# A minibinder interface with ribosomal protein bS16

The target is small ribosomal subunit protein bS16 from Pseudomonadota.

Target sequence: MVKIRLARGGAKKKPFYSIVATDSRRRRDSAYIERLGYFNPVTHGQEVRLIIEEARLAYWTSKGAQISDRVKQLVKEFKDPLIRERDIAVKSAKNL

Starting binder sequence: MSVKEIIEILRTSLLIVEYLMVQVSERVPEGSEYQKKAFSYLDDIYDKLEDLLDLFEEIYKAMQ

The predicted pose of the binder on its target:
């Protein structure tokens, strides 16, 4: 079964994630099948926060791939950049 | 509390951890050993929260 999830990538000093298609039934050390984009939660300057290869994501979805919850949230953000879910979550936490 | 509500809390928790990553990137000197350690801890927390969220998604689907 193919699963679409975040995988830690990039330099160790800063968080950076690849969005990957992977075979969840294989050994844990198996390489991912395809990289579908990336997510940089700590962007600086002209760095791009989120890239998703939508056509490739649709292909894997049509083949029955399961998408992790966090990737589903990121897809929503990519399609509608006015969504500010992190700001809402932080504001709610401060009211606790 | 329902499984669906637990999922919402986990989604929120992931976003709060991302916000903490931003704060570490902005407030702790770049390249310092403290910044590296903080990012390492936050990355580990994020990974475990994502695993837990995926588990509860599976639990919710199994209940349907």

Every structure and every change in binding described here is a computed prediction, not a measurement.

## Along the binder's two helices

What does L53K do, given that Leu53 in the binder's helix 2 rests against target Asp69? The predicted effect is negative relative to the reference, meaning the best design so far, here the starting sequence. Lysine might seem a natural partner for aspartate, but this candidate cannot be placed reliably on the target, so contacts offer no explanation.

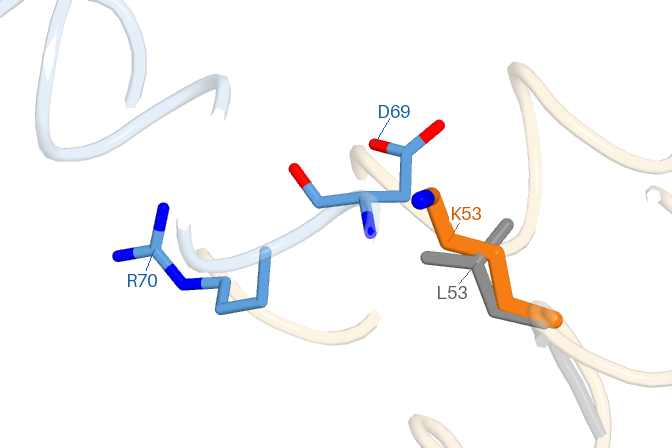
L53K overlaid on the reference pose near target Asp69 and Arg70, with the old side chain gray, the new one orange and target residues blue. Each close-up shows one of several predicted models, with close polar atoms joined by dashes; the text goes by what most predictions agree on, which may be fewer bonds.

Binder Asp47, also in helix 2, has no lasting contact with the target. How does D47M fare? Its predicted effect is strongly positive, and this candidate becomes the reference. Met47 lies against target Arg8 and Tyr17, while binder Glu50 gains a salt bridge to target Arg28. The long nonpolar side chain probably covers aromatic and aliphatic surface that aspartate cannot reach.

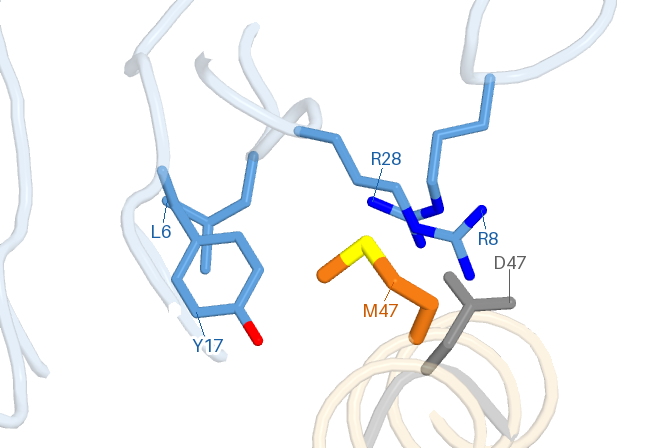
D47M beside target Leu6, Arg8, Tyr17 and Arg28.

In helix 1, binder Tyr19 leans on target Lys91. What follows from Y19E? The predicted effect is neutral, and the reference keeps its tyrosine. Glu19 only grazes the lysine and forms no salt bridge, which suggests that the ring contributes little and that a nearby opposite charge is no guarantee of a gain.

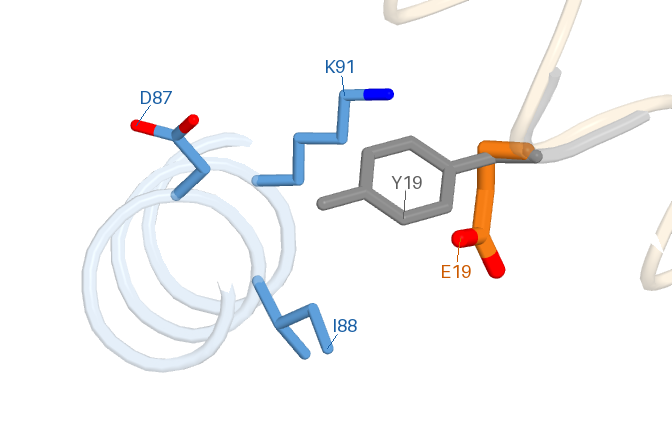
Y19E near target Asp87, Ile88 and Lys91.

## Around the target's Lys13 loop, Tyr17 and Asp69

Binder Lys36 touches target Lys13, binder Phe39 covers target Lys13, Lys14 and Pro15, and binder Tyr46 meets target Tyr17 while hydrogen bonding to target Arg70. What happens with K36V, F39W and Y46W together? The candidate has a large negative predicted effect. Val36 retains its contact, but Trp39 loses target Lys13, and Trp46 reaches target Leu6 while giving up the hydrogen bond. The larger rings may fit poorly, though no single substitution can be blamed.

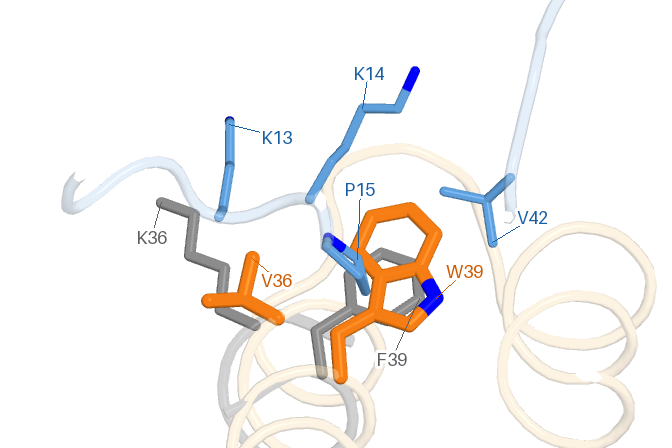
F39W and K36V with target Lys13, Lys14, Pro15 and Val42.

How do R11Y, V17I and D44E perform, when binder Arg11 pairs with target Asp69 and touches target Gln73, binder Val17 has no steady partner, and binder Asp44 pairs with target Arg8? Their combined predicted effect is negative. Tyr11 lies against target Asp69, Arg70 and Gln73, Ile17 remains out of contact, and Glu44 scarcely reaches target Arg8. Losing both salt bridges plausibly outweighs the added packing.

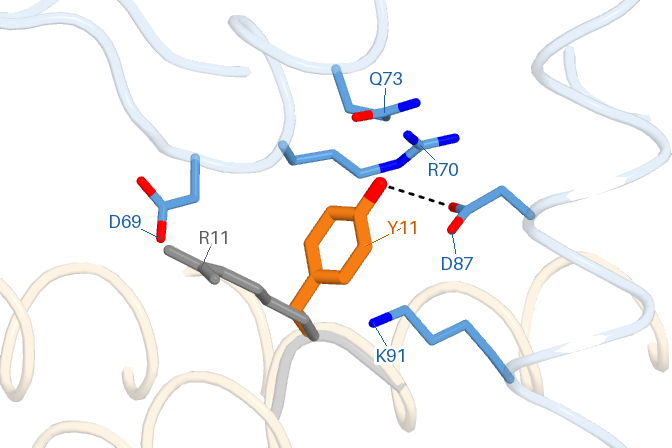
R11Y among target residues including Asp69, Arg70 and Gln73.

Binder Met21 sits on target Pro15 and Pro41, and binder Leu53 on target Asp69. Binder Glu50 contacts the target's Leu6 and Arg70, with a salt bridge to its Arg28 and a hydrogen bond to its Ser68. What comes of M21R, E50S and L53V? The predicted effect is negative. Arg21 trades the prolines for target Phe16, Ser50 makes only faint contacts, and Val53 stays on target Asp69. Binder Phe39 and Asp43 also lose contacts, so the cost may be spread across the interface.

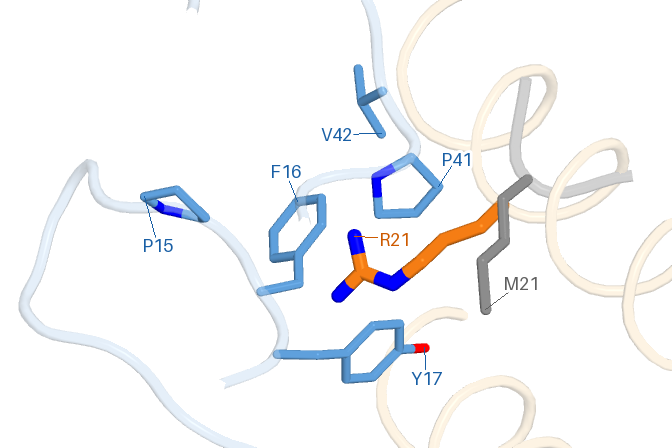
M21R with target Pro15, Phe16, Tyr17, Pro41 and Val42.

What does K36E alone do where binder Lys36 lies against target Lys13? Predicted binding is essentially unchanged, and the reference stands. Glu36 finds no steady partner in this candidate, which may be why reversing the charge brings no evident benefit.

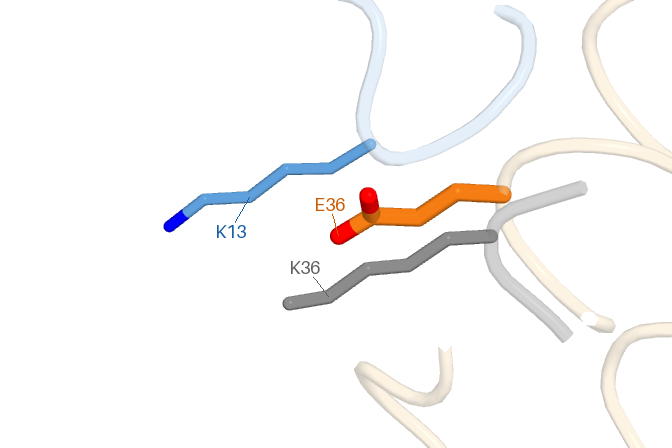
K36E next to target Lys13.

Binder Tyr46 both touches target Tyr17 and hydrogen bonds to target Arg70. How does the interface respond to Y46K? The predicted effect is strongly negative. No dependable bound arrangement emerges, so the new contacts are unknown. Lysine removes the ring and could repel the arginine. Together with the candidate containing Y46W, this suggests that the site favors tyrosine's combination of ring and hydroxyl.

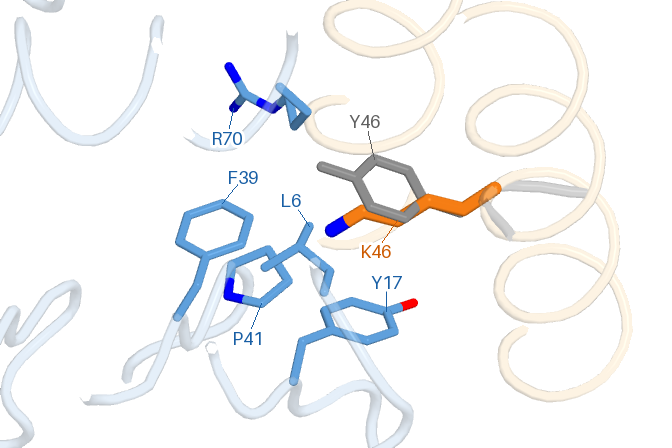
Y46K overlaid on the reference pose, with target Leu6, Tyr17, Phe39, Pro41 and Arg70.

## The target's arginines and lysines

Binder Glu18 touches the target's Phe39 and forms salt bridges with its Arg49 and Arg70, while binder Tyr19 and Leu53 meet target Lys91 and Asp69, respectively. What is the result of E18D, Y19L and L53N? This combination has a negative predicted effect. Asp18 keeps both bridges and adds one to target Arg84, but leaves the phenylalanine. Leu19 shifts to target Ile88, and Asn53 only brushes target Asp69. An extra charge pair apparently fails to offset the lost packing.

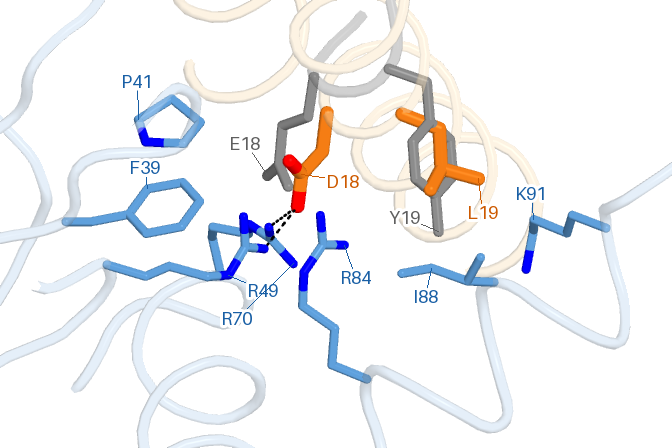
E18D and Y19L with target Phe39, Arg49, Arg70, Arg84, Ile88 and Lys91.

Binder Asp54 forms salt bridges with target Lys3 and Arg28. How does D54L compare with the reference? The predicted effect is negative. Leu54 settles against target Arg5 and Ser68, but both bridges vanish, as does the one between binder Glu50 and target Arg28. This basic patch seems better served by a carboxylate than by nonpolar contact.

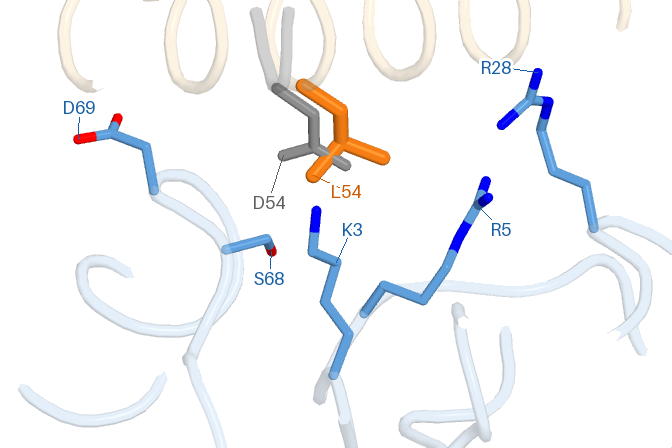
D54L near target Lys3, Arg5, Arg28, Ser68 and Asp69.

Binder Arg11 pairs with target Asp69, binder Ile16 grazes target Lys91, and binder Asp43 pairs with target Arg8 while hydrogen bonding to target Tyr17. What do R11E, I16L and D43P produce? A strongly negative predicted effect follows. Leu16 gains contact with target Ala89, Val90 and Ala93, but Glu11 puts a like charge beside target Asp69, and Pro43 forfeits the salt bridge. Proline may also distort helix 2, although these costs cannot be separated.

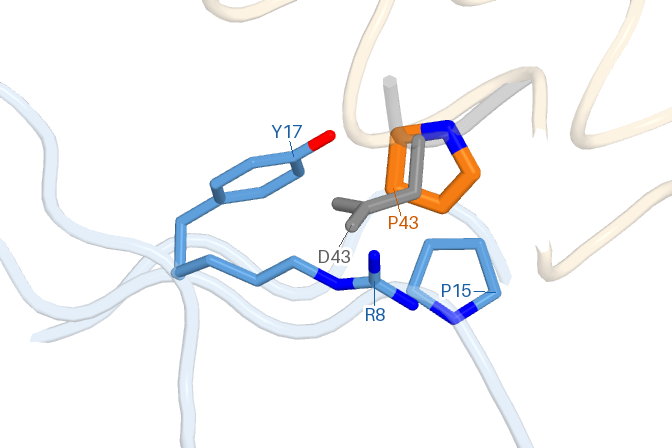
D43P with target Arg8, Pro15 and Tyr17.

With binder Met47 lying on target Arg8 and Tyr17, what does M47E bring? Its predicted effect is negative, so methionine stays. Glu47 leaves both residues and forms a salt bridge with target Arg28. Since aspartate and glutamate both trail methionine, covering that surface probably matters more here than matching charge.

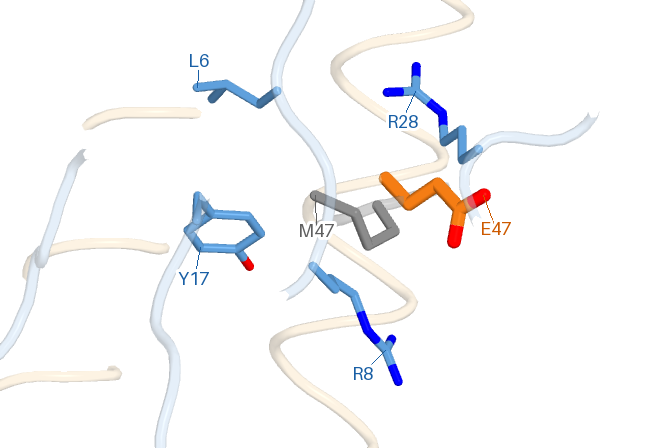
M47E beside target Leu6, Arg8, Tyr17 and Arg28.

Binder Leu15 makes only glancing contact with target Arg70, Asp87 and Lys91. What does L15I change? The predicted effect is negligible, and leucine is retained. Ile15 just brushes target Asp87, and so loose a contact presumably does little to distinguish the two isomers.

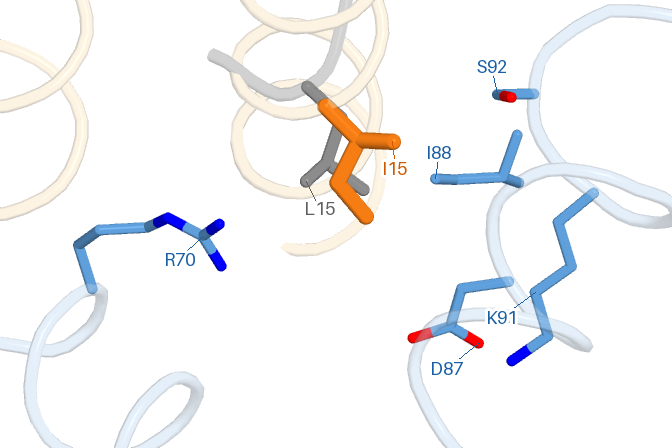
L15I near target Arg70, Asp87, Ile88, Lys91 and Ser92.

Binder Glu50 reaches the target's Leu6, Ser68 and Arg70 as well as pairing with its Arg28. What happens when E50D shortens it by one carbon? The predicted effect is positive, making this candidate, with Met47 and Asp50, the reference. Asp50 drops the other contacts and lies against target Arg28, keeping the salt bridge. Binder Met21 and Ser25 also gain contact with target Tyr17 and Val42, respectively. The shorter acid may hold the charge pair with less loss of flexibility.

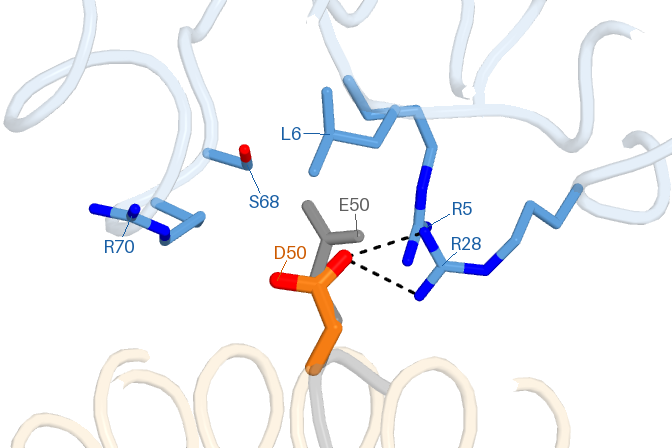
E50D with target Arg5, Leu6, Arg28, Ser68 and Arg70.

## The contact face of helix 2

How does L53T fare where binder Leu53 rests on target Asp69? The predicted effect is neutral, so the reference is unchanged. Thr53 preserves the contact, and binder Asp54 gains a hydrogen bond to the backbone of target Asp69, while binder Leu14 loses target Arg70. These shifts may roughly cancel.

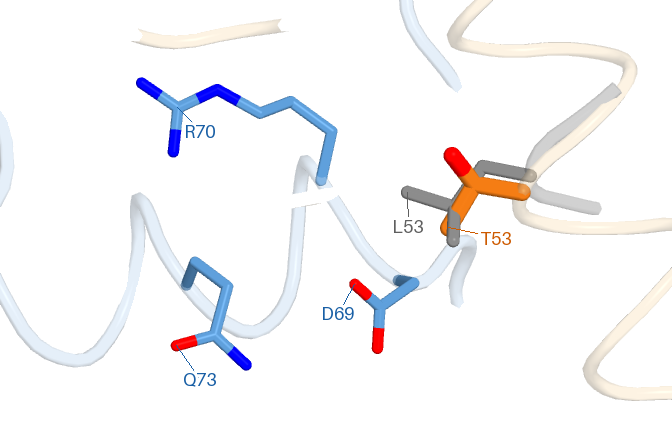
L53T beside target Asp69, Arg70 and Gln73.

Binder Glu58 lightly touches target Lys3. What does E58D do? There is no appreciable predicted effect, and the substitution is not carried forward. Asp58 has no steady contact, consistent with a peripheral position where side-chain length matters little.

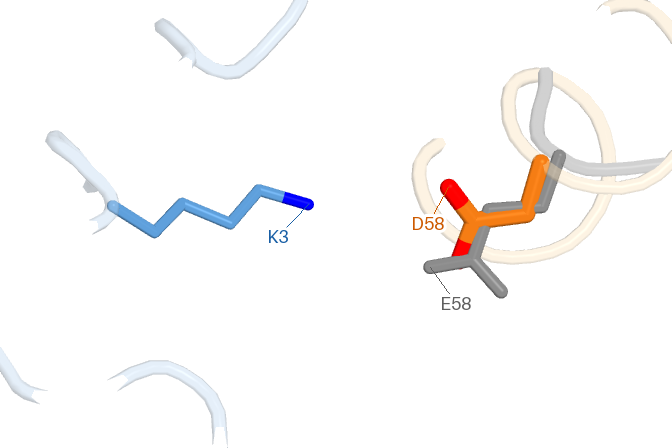
E58D near target Lys3.

Binder Phe39 spans target Lys13 to Pro15, binder Asp43 engages target Arg8 and Tyr17, and binder Leu53 touches target Asp69. Where do F39E, D43E and L53V leave the design? The predicted effect is large and negative. Val53 holds its contact, but Glu39 and Glu43 each touch only target Pro15, with no salt bridge. Reduced coverage of the loop and loss of the aspartate's polar bonds are likely causes, though neither is tested alone.

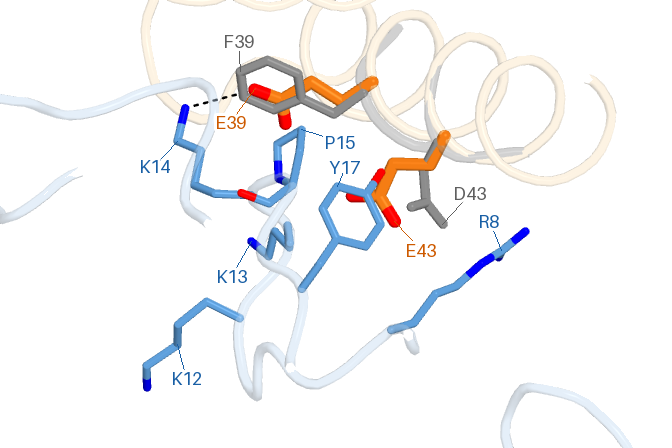
D43E and F39E with target Arg8, Lys12, Lys13, Lys14, Pro15 and Tyr17.

Binder Met47 now covers target Arg8, Tyr17 and Arg28, binder Asp50 pairs with target Arg28, and binder Glu57 sits against the like-charged target Asp69. What results from M47D, D50E and E57V? Together they have a negative predicted effect. Asp47 falls out of contact, Glu50 touches target Arg70 without a salt bridge, and Val57 rests on target Asp69. Reversing two favorable substitutions probably accounts for the decline and obscures any contribution from valine.

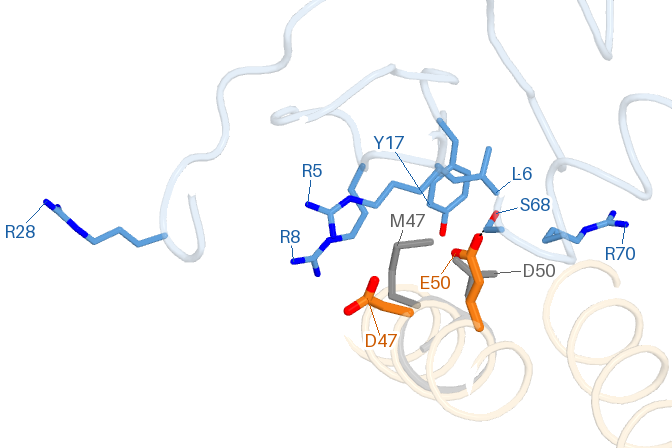
D50E and M47D among target residues including Arg8, Tyr17, Arg28 and Arg70.

Binder Lys36 lies near target Lys13, while binder Leu53 and Glu57 both touch target Asp69. How does a candidate with K36E, L53T and E57V compare? The predicted effect is positive, and all three substitutions enter the reference. Glu36 now forms a salt bridge with target Lys13, Thr53 and Val57 rest on target Asp69, and binder Asp54 hydrogen bonds to that residue's backbone. Relief of two like-charge pairings is a plausible reason. K36E and L53T are each neutral when tried singly, but E57V is never tested alone, so the credit belongs to the combination.

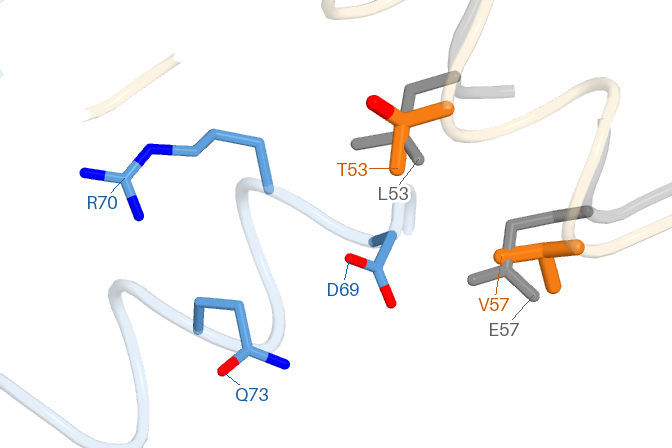
L53T and E57V beside target Asp69, Arg70 and Gln73.

## The whole interface

The best design overall carries K36E, D47M, E50D, L53T and E57V, whose joint predicted effect relative to the start is strongly positive.

Final binder sequence: MSVKEIIEILRTSLLIVEYLMVQVSERVPEGSEYQEKAFSYLDDIYMKLDDLTDLFVEIYKAMQ

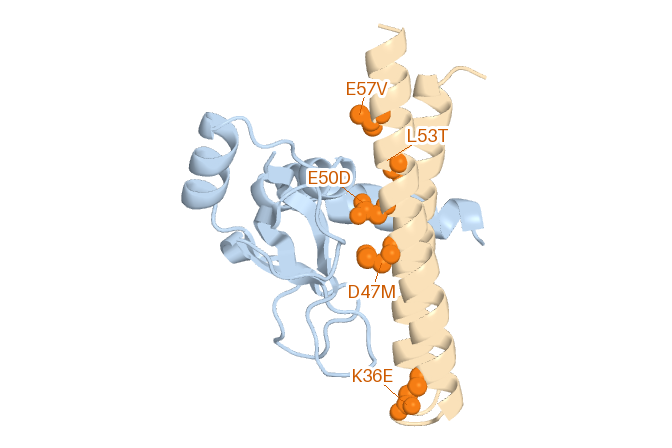
The final complex, with the target pale blue, the binder pale orange and side chains that differ from the start shown as orange spheres.

The predictions favor a binder that combines close packing with well-placed acids. On helix 2, methionine at 47 covers target Arg8 and Tyr17, and tyrosine at 46 links target Tyr17 and Arg70. Aspartates at 50 and 54 face target Arg28 and Lys3. Single substitutions support all four choices.

Combined substitutions give less direct support to binder Phe39 and Met21 against target Pro15, binder Asp43 at target Arg8 and Tyr17, binder Glu18 at target Arg49 and Arg70, and binder Arg11 at target Asp69. Uncharged side chains at binder positions 53 and 57 are favored together with glutamate at 36, while positions 15, 19 and 58 tolerate the single substitutions tried.

The predictions disfavor an acid at binder position 47, lysine at 46 or 53, and leucine at 54. More tentatively, they argue against tryptophan at 39 and 46, proline within helix 2, and acids directed at target Asp69. Although this target surface is rich in lysine and arginine, negative charge appears useful only where it reaches a partner without displacing good packing.